# Minibinder substitutions against GreA

The target is transcription elongation factor GreA from Bacillota.

Target sequence: MKEYFVTKEHLESMKERLEYLKVTGRTQAAEKIKAARELGDLSENAEYDAAKEEQGFIEQEIRELDEKILHAVIIEENATSDTVSIGSTVTVKFIDDGVEDDEEIEYSILGTTEADVLNNKISNESPLGKALIGKKVNDIIDVETPNGGKVQYKIVKIK

Starting binder: MSERELEELQEAVRRARTREVVEALVRIIVRLLTPDPEEQERLERQYEAVWERFPEEEAIERIKKSLLRSVRFLILAARRAQ

The predicted pose of the binder on its target:
Amino acid sequence: MKEYFVTKEHLESMKERLEYLKVTGRTQAAEKIKAARELGDLSENAEYDAAKEEQGFIEQEIRELDEKILHAVIIEENATSDTVSIGSTVTVKFIDDGVEDDEEIEYSILGTTEADVLNNKISNESPLGKALIGKKVNDIIDVETPNGGKVQYKIVKIK
Amino acid sequence: MSERELEELQEAVRRARTREVVEALVRIIVRLLTPDPEEQERLERQYEAVWERFPEEEAIERIKKSLLRSVRFLILAARRAQ
């Protein structure tokens, strides 16, 4: 039994993925299995085996999404504090040798939920998330890499 | 990987125009971001989901934007290593 902390938008994305798998994914997998059987009459049919494996992955993802959605706890956007917390949306800039990049990057900080590379959703337990928690606008933070390097960011805005 | 090689990788991301090339770049960059095979697989699955959610042209644009941020991160890390 796990609680899954998500934004409202992330929950809707999970529901959309689930619907796609149930409506389209299952049907496509079933069609592939049927087509593979119609082509082969051998006891060893690689296309049939691959299609069955794909069907299994689809059914497993459906079960995982059902569980995540059932135990989802929505983290609402919160602007009650001037410090970064779980649920905050933070705008940062990279700093290169004391010079701020022009590009602003917006991150949403979530609990222990799954990250989303497309929508810049990071876990509070990730290196960047940990470094951001408790910080204020204009703070400069360091994030260490596995290679021993450090990357600096400046916090520009918290909402 | 050297800063020069990372800058070349950055340019390769900018020039990428096909799903095949973008997917190859995802594999390369993900392995640069983390040595952990489980984390690599998790990241690759997130990028694969993008192709399912968006038309190919839009998926390419979105993935490239994410990859460019990752390469910028790697370049900055390389400048400050040691």

Nothing here is measured: the structures are predictions, and every binding outcome is inferred from them.

## 1. Ala77→Gly

With Ala77→Gly in the binder's helix 4, computed binding goes up. Alanine only grazes target Thr145, Gly149, Lys150 and Val151, and glycine does likewise, adding Asn147. Nearby, binder Phe73 gains packing against target Val143, and binder Arg80 a hydrogen bond to target Gln152. Removing the methyl group may let the helix settle closer. This mutant becomes the incumbent, the design on which further substitutions are made.

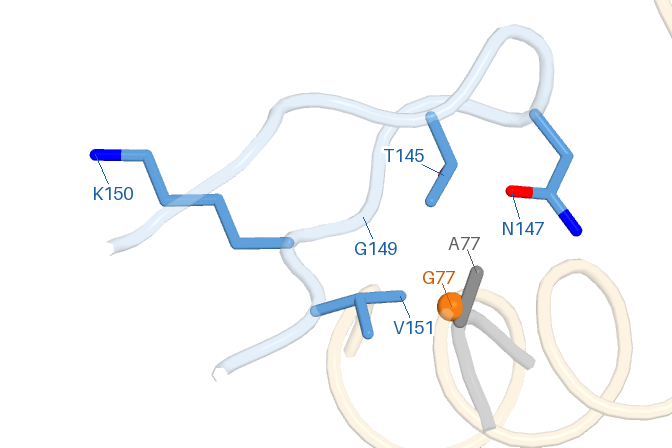
Ala77→Gly, with the old residue gray, the new one orange, and target Thr145, Asn147, Gly149, Lys150 and Val151 blue. Here and below, any dashes link polar atoms that lie close in one sampled model; some don't hold up in repeat predictions, and the text doesn't count them.

## 2. Ala49→Gly and Ser66→Val

The calculation favors Ala49→Gly in helix 3 together with Ser66→Val in helix 4. Position 49 has no lasting target contact either way. Ser66 only brushes target Val117, whereas valine packs against it. This hydrophobic pairing is a plausible cause, although neither substitution is tested alone. Both join the incumbent.

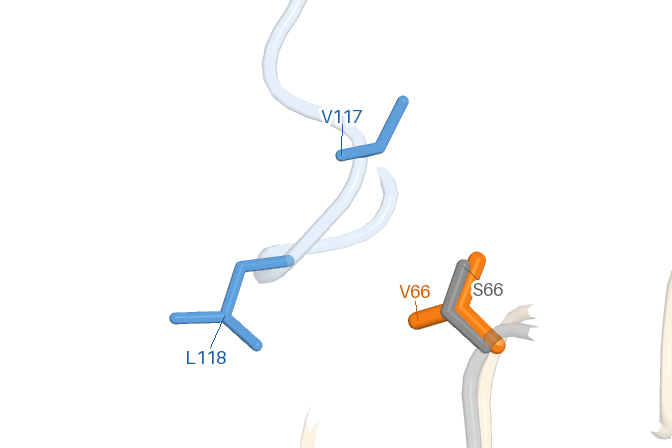
Ser66→Val beside target Val117 and Leu118.

## 3. Leu33→Met and Arg72→Asn

Pairing Leu33→Met in helix 2 with Arg72→Asn in helix 4 sends computed binding sharply down. Position 33 keeps its faint contact with target Pro146. Arg72 lies against target Phe94 and forms salt bridges with Asp96 and Asp101, while the short, neutral asparagine hardly reaches Phe94. Binder Arg62, Arg69 and Phe73 also lose their respective contacts with target Leu118, Glu103 and Phe94. New contacts from binder Leu74 to target Pro146 and Asn147 apparently cannot compensate, and the incumbent stays.

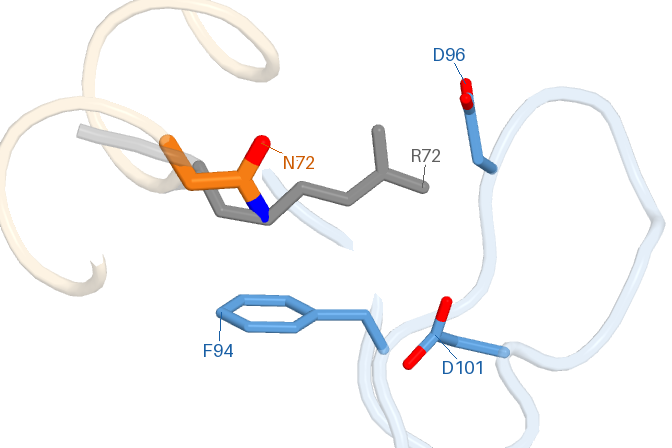
Arg72→Asn with target Phe94, Asp96 and Asp101.

## 4. Arg69→Glu and Arg72→Ala

The predicted effect of Arg69→Glu plus Arg72→Ala, both in helix 4, is strongly negative. In the incumbent, Arg69 pairs with target Glu103 and rests on Ile105, while Arg72 engages target Asp96 and Asp101. The mutant cannot be placed reliably, so its contacts are unknown. Removing positive charges and adding a negative one probably suits this acidic patch poorly. Neither substitution is kept.

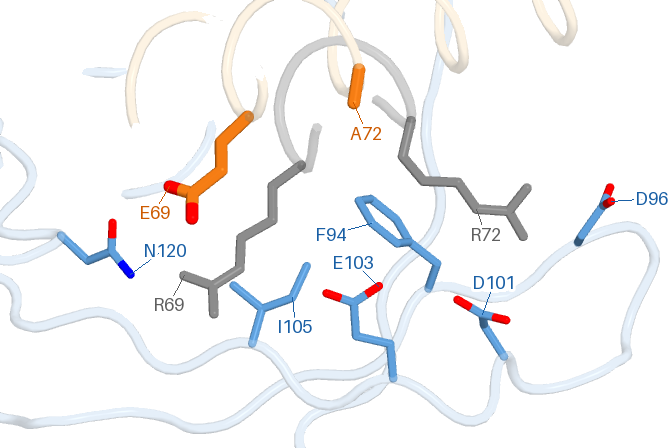
Arg69→Glu and Arg72→Ala with target Phe94, Asp96, Asp101, Glu103, Ile105 and Asn120.

## 5. Leu32→Ile

Leu32→Ile in helix 2 leaves computed binding about the same. Both isomers merely skim target Pro146, so the change in branching seems to have little to act on. The incumbent keeps leucine.

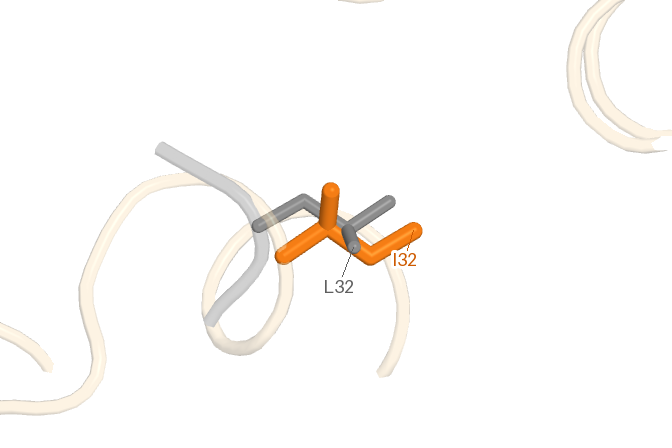
Leu32→Ile, with no target residue near enough to draw.

## 6. Arg69→Lys

Arg69→Lys is heavily disfavored by the calculation. Lysine still rests against target Ile105, but the salt bridge to Glu103 disappears, and binder Leu74 again meets target Pro146 and Asn147. Positive charge alone appears insufficient: the bridge may need arginine's longer reach and broad guanidinium group. Arg69 stays.

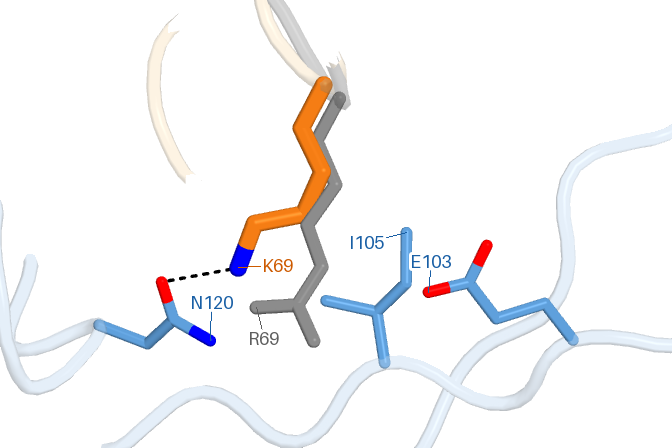
Arg69→Lys near target Glu103, Ile105 and Asn120.

## 7. Val50→Ile

For Val50→Ile in helix 3, the predicted effect is neutral. Either side chain sits against target Leu118. Binder Gln46 gains a hydrogen bond to the backbone of target Ala115, with no evident net benefit, and the incumbent is unchanged.

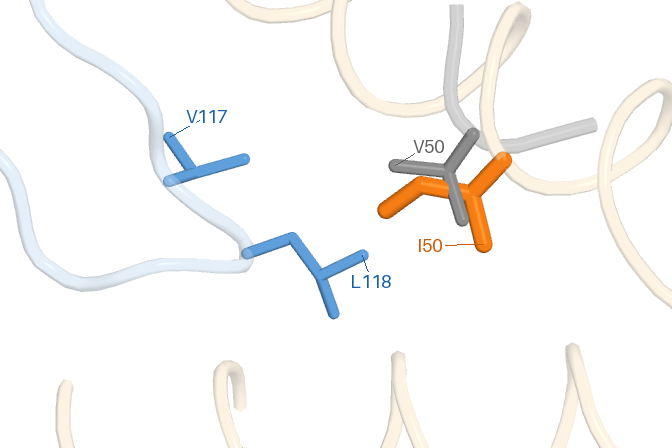
Val50→Ile beside target Val117 and Leu118.

## 8. Gln82→Leu

Computed binding holds steady with Gln82→Leu at the binder's C-terminus. This loop residue makes only glancing contact with target Gly148 in either form, which probably leaves a hydrophobic side chain little to bury against. Glutamine is retained.

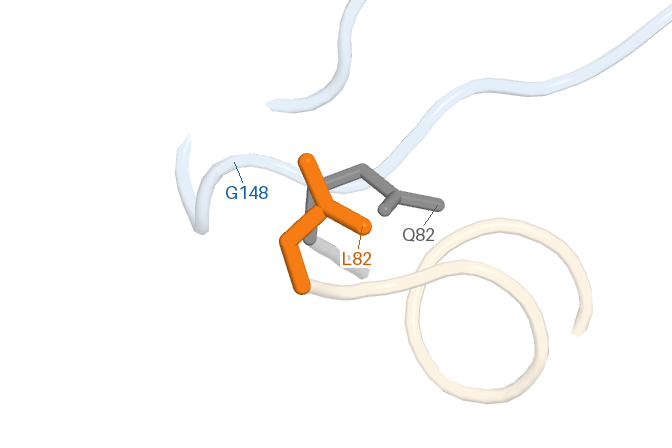
Gln82→Leu near target Gly148.

## 9. Val50→Ala

Val50→Ala has a positive predicted effect. Alanine still packs against target Leu118, while binder Phe54 and Arg62 stop doing so. The contacts do not explain the gain, though a smaller side chain might let helix 3 sit more comfortably. Ala50 enters the incumbent.

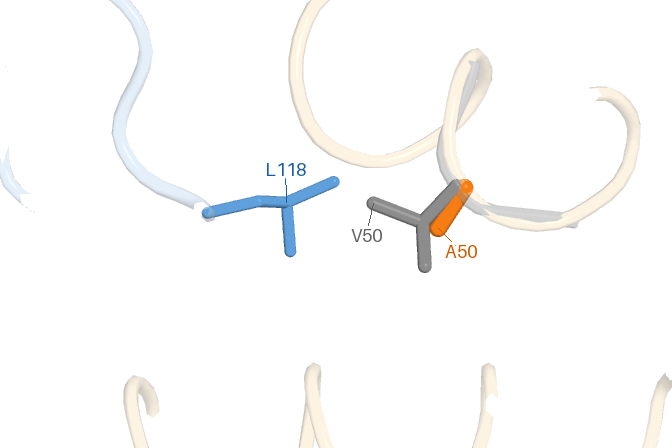
Val50→Ala next to target Leu118.

## 10. Tyr47→Trp and Arg53→His

Computed binding goes far down with Tyr47→Trp and Arg53→His, both in helix 3. Tryptophan preserves tyrosine's packing against target Val117. Histidine trades Arg53's salt bridge with target Asp116 for packing and a hydrogen bond with target Arg17, and binder Gln46 loses its hydrogen bond to the Val117 backbone. The lost charge, the bulkier ring or both could be responsible. The pair is dropped.

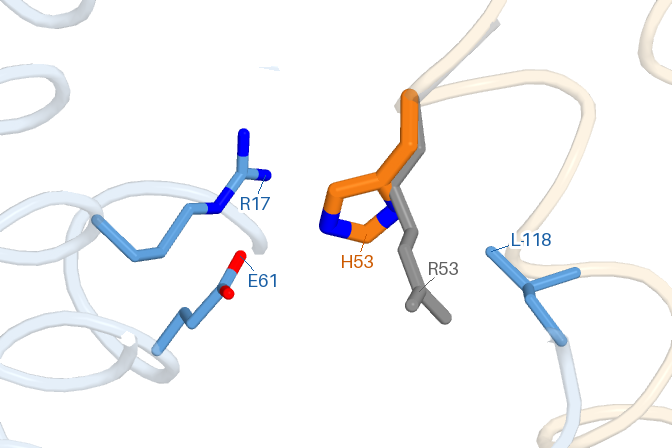
Arg53→His with target Arg17, Glu61 and Leu118, the old binder overlaid on the new pose.

## 11. Arg72→Gly

The calculation strongly disfavors Arg72→Gly. Without a side chain, the position gives up target Phe94, Asp96 and Asp101, and binder Phe73 also comes off Phe94. Binder Leu74 picks up target Pro146 and Asn147, perhaps reflecting a shifted helix. The missing contacts are the likely cause, and glycine's flexibility may add to the cost. The incumbent stands.

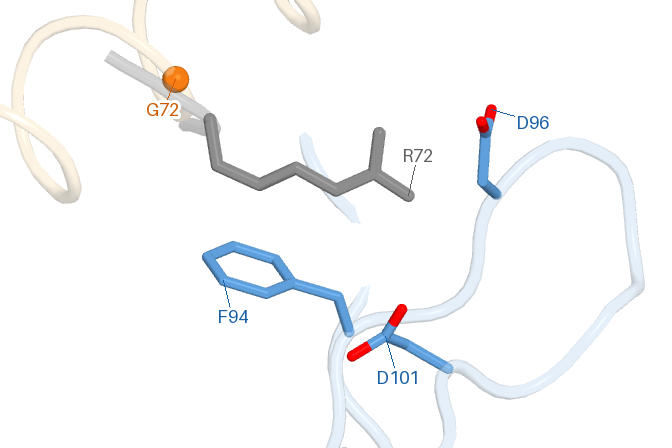
Arg72→Gly facing target Phe94, Asp96 and Asp101.

## 12. Leu33→Met

On its own, Leu33→Met makes no appreciable difference to computed binding and is not adopted. Methionine, like leucine, scarcely meets target Pro146. This points to Arg72→Asn as the damaging substitution in mutant 3, although the incumbent has since acquired Ala50.

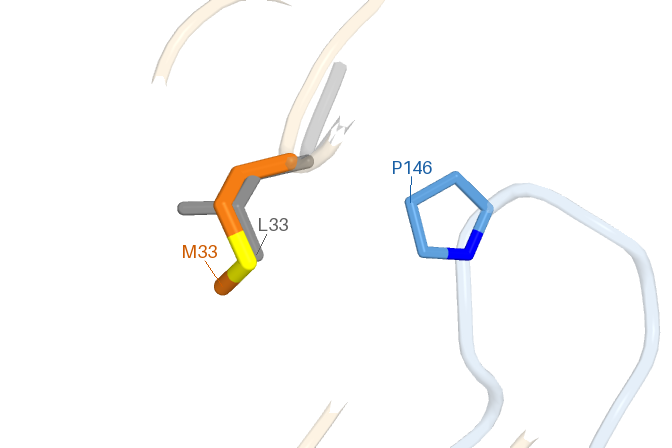
Leu33→Met near target Pro146.

## 13. Arg72→Glu

Arg72→Glu has a large negative predicted effect. Glutamate maintains packing against target Phe94 but cannot form salt bridges with Asp96 and Asp101, and probably repels them. Binder Leu74 once more contacts target Pro146 and Asn147. Packing without the complementary charge seems inadequate here, and Arg72 remains.

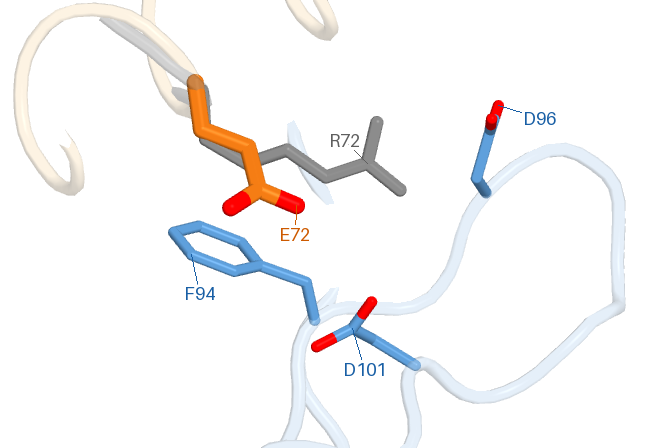
Arg72→Glu alongside target Phe94, Asp96 and Asp101.

## 14. Arg69→Ala

With Arg69→Ala, computed binding goes down steeply. The incumbent's arginine bridges to target Glu103, lies against Ile105 and hydrogen-bonds to Asn120. Alanine loses all of these, which likely explains the drop, and just grazes target Phe94. The contacts from binder Leu74 to target Pro146 and Asn147 recur. The mutant is set aside.

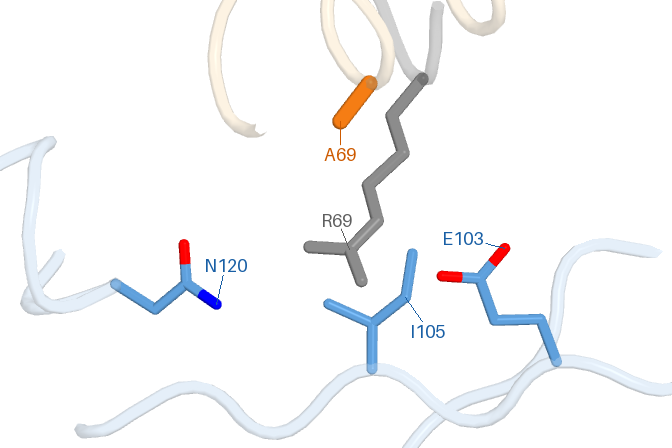
Arg69→Ala with target Glu103, Ile105 and Asn120.

## 15. Arg69→Lys and Arg79→Leu

Together, Arg69→Lys and Arg79→Leu in helix 4 are strongly disfavored by the calculation. Lysine holds on to target Ile105 and Asn120 but loses the Glu103 salt bridge. Leucine forfeits Arg79's bridge to target Asp96 and finds no stable partner, while binder Leu74 gains packing against target Pro146. Since Arg69→Lys is already costly alone, the share due to Arg79→Leu is unclear. Neither is carried forward.

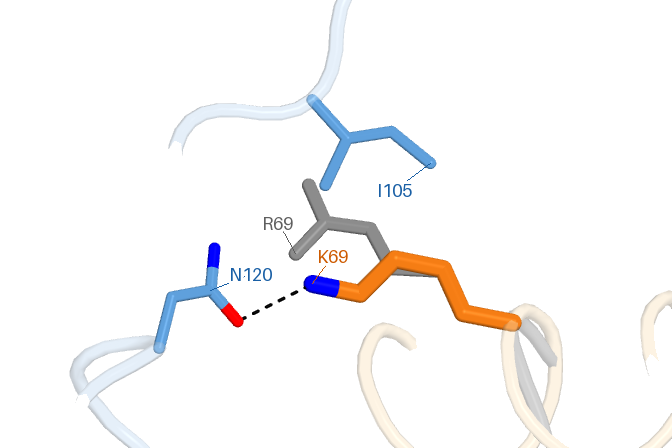
Arg69→Lys with target Ile105 and Asn120, the old binder overlaid on the new pose.

## 16. Leu76→Phe

The predicted effect of Leu76→Phe in helix 4 is negative. Both residues pack against target Phe94, Asp96 and Val151, but in the mutant, binder Arg72 switches a salt bridge from target Asp96 to Glu103. The larger ring may crowd this arginine, one helical turn away, into a less suitable position. Leucine stays.

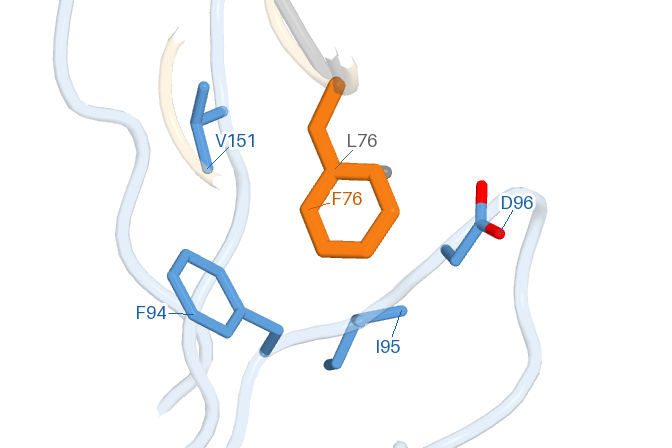
Leu76→Phe among target Phe94, Ile95, Asp96 and Val151.

## The final design

The best design is mutant 9, which carries Ala49→Gly, Val50→Ala, Ser66→Val and Ala77→Gly. Its computed binding is far above that of the starting binder, and its interface is predicted with confidence.

Final binder: MSERELEELQEAVRRARTREVVEALVRIIVRLLTPDPEEQERLERQYEGAWERFPEEEAIERIKKVLLRSVRFLILGARRAQ

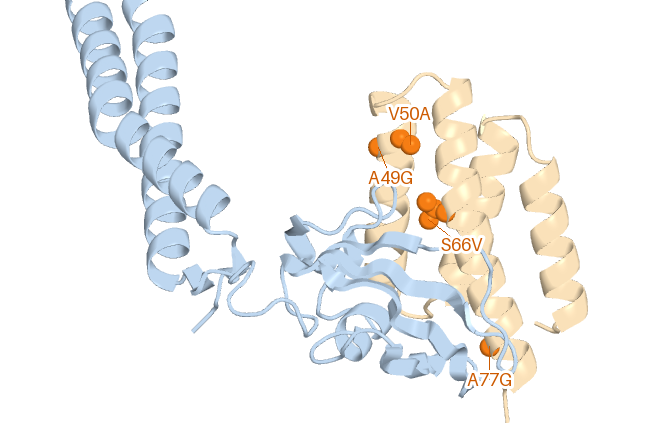
The final complex, with the target pale blue, the binder pale orange and the side chains that differ from the start as orange spheres.

## What GreA wants from a binder

The predictions favor arginines on helix 4 facing the target's acidic patch: binder Arg69 for Glu103, and binder Arg72 for Asp96 and Asp101. Both also provide packing. Binder Arg79, Arg80 and, in helix 3, Arg53 form further modelled salt bridges with target Asp96, Asp142 and Asp116, respectively, although none is tested in isolation.

Hydrophobic side chains carry much of the remaining interface. Binder Phe73 and Leu76 cover target Phe94 and Val151, with leucine preferred to phenylalanine at 76. Binder Gln46, Tyr47 and Val66 gather around target Val117, and Gln46 also hydrogen-bonds to its backbone. Small residues are favored at binder position 50 (alanine, against target Leu118) and position 77 (glycine, near target Thr145 to Val151).

The substitutions tried at peripheral binder positions 32, 33 and 82 offer no predicted gain. The calculations argue against combining Trp47 with His53, against shortening or reversing the charge of Arg72, and against replacing Arg69, even with lysine.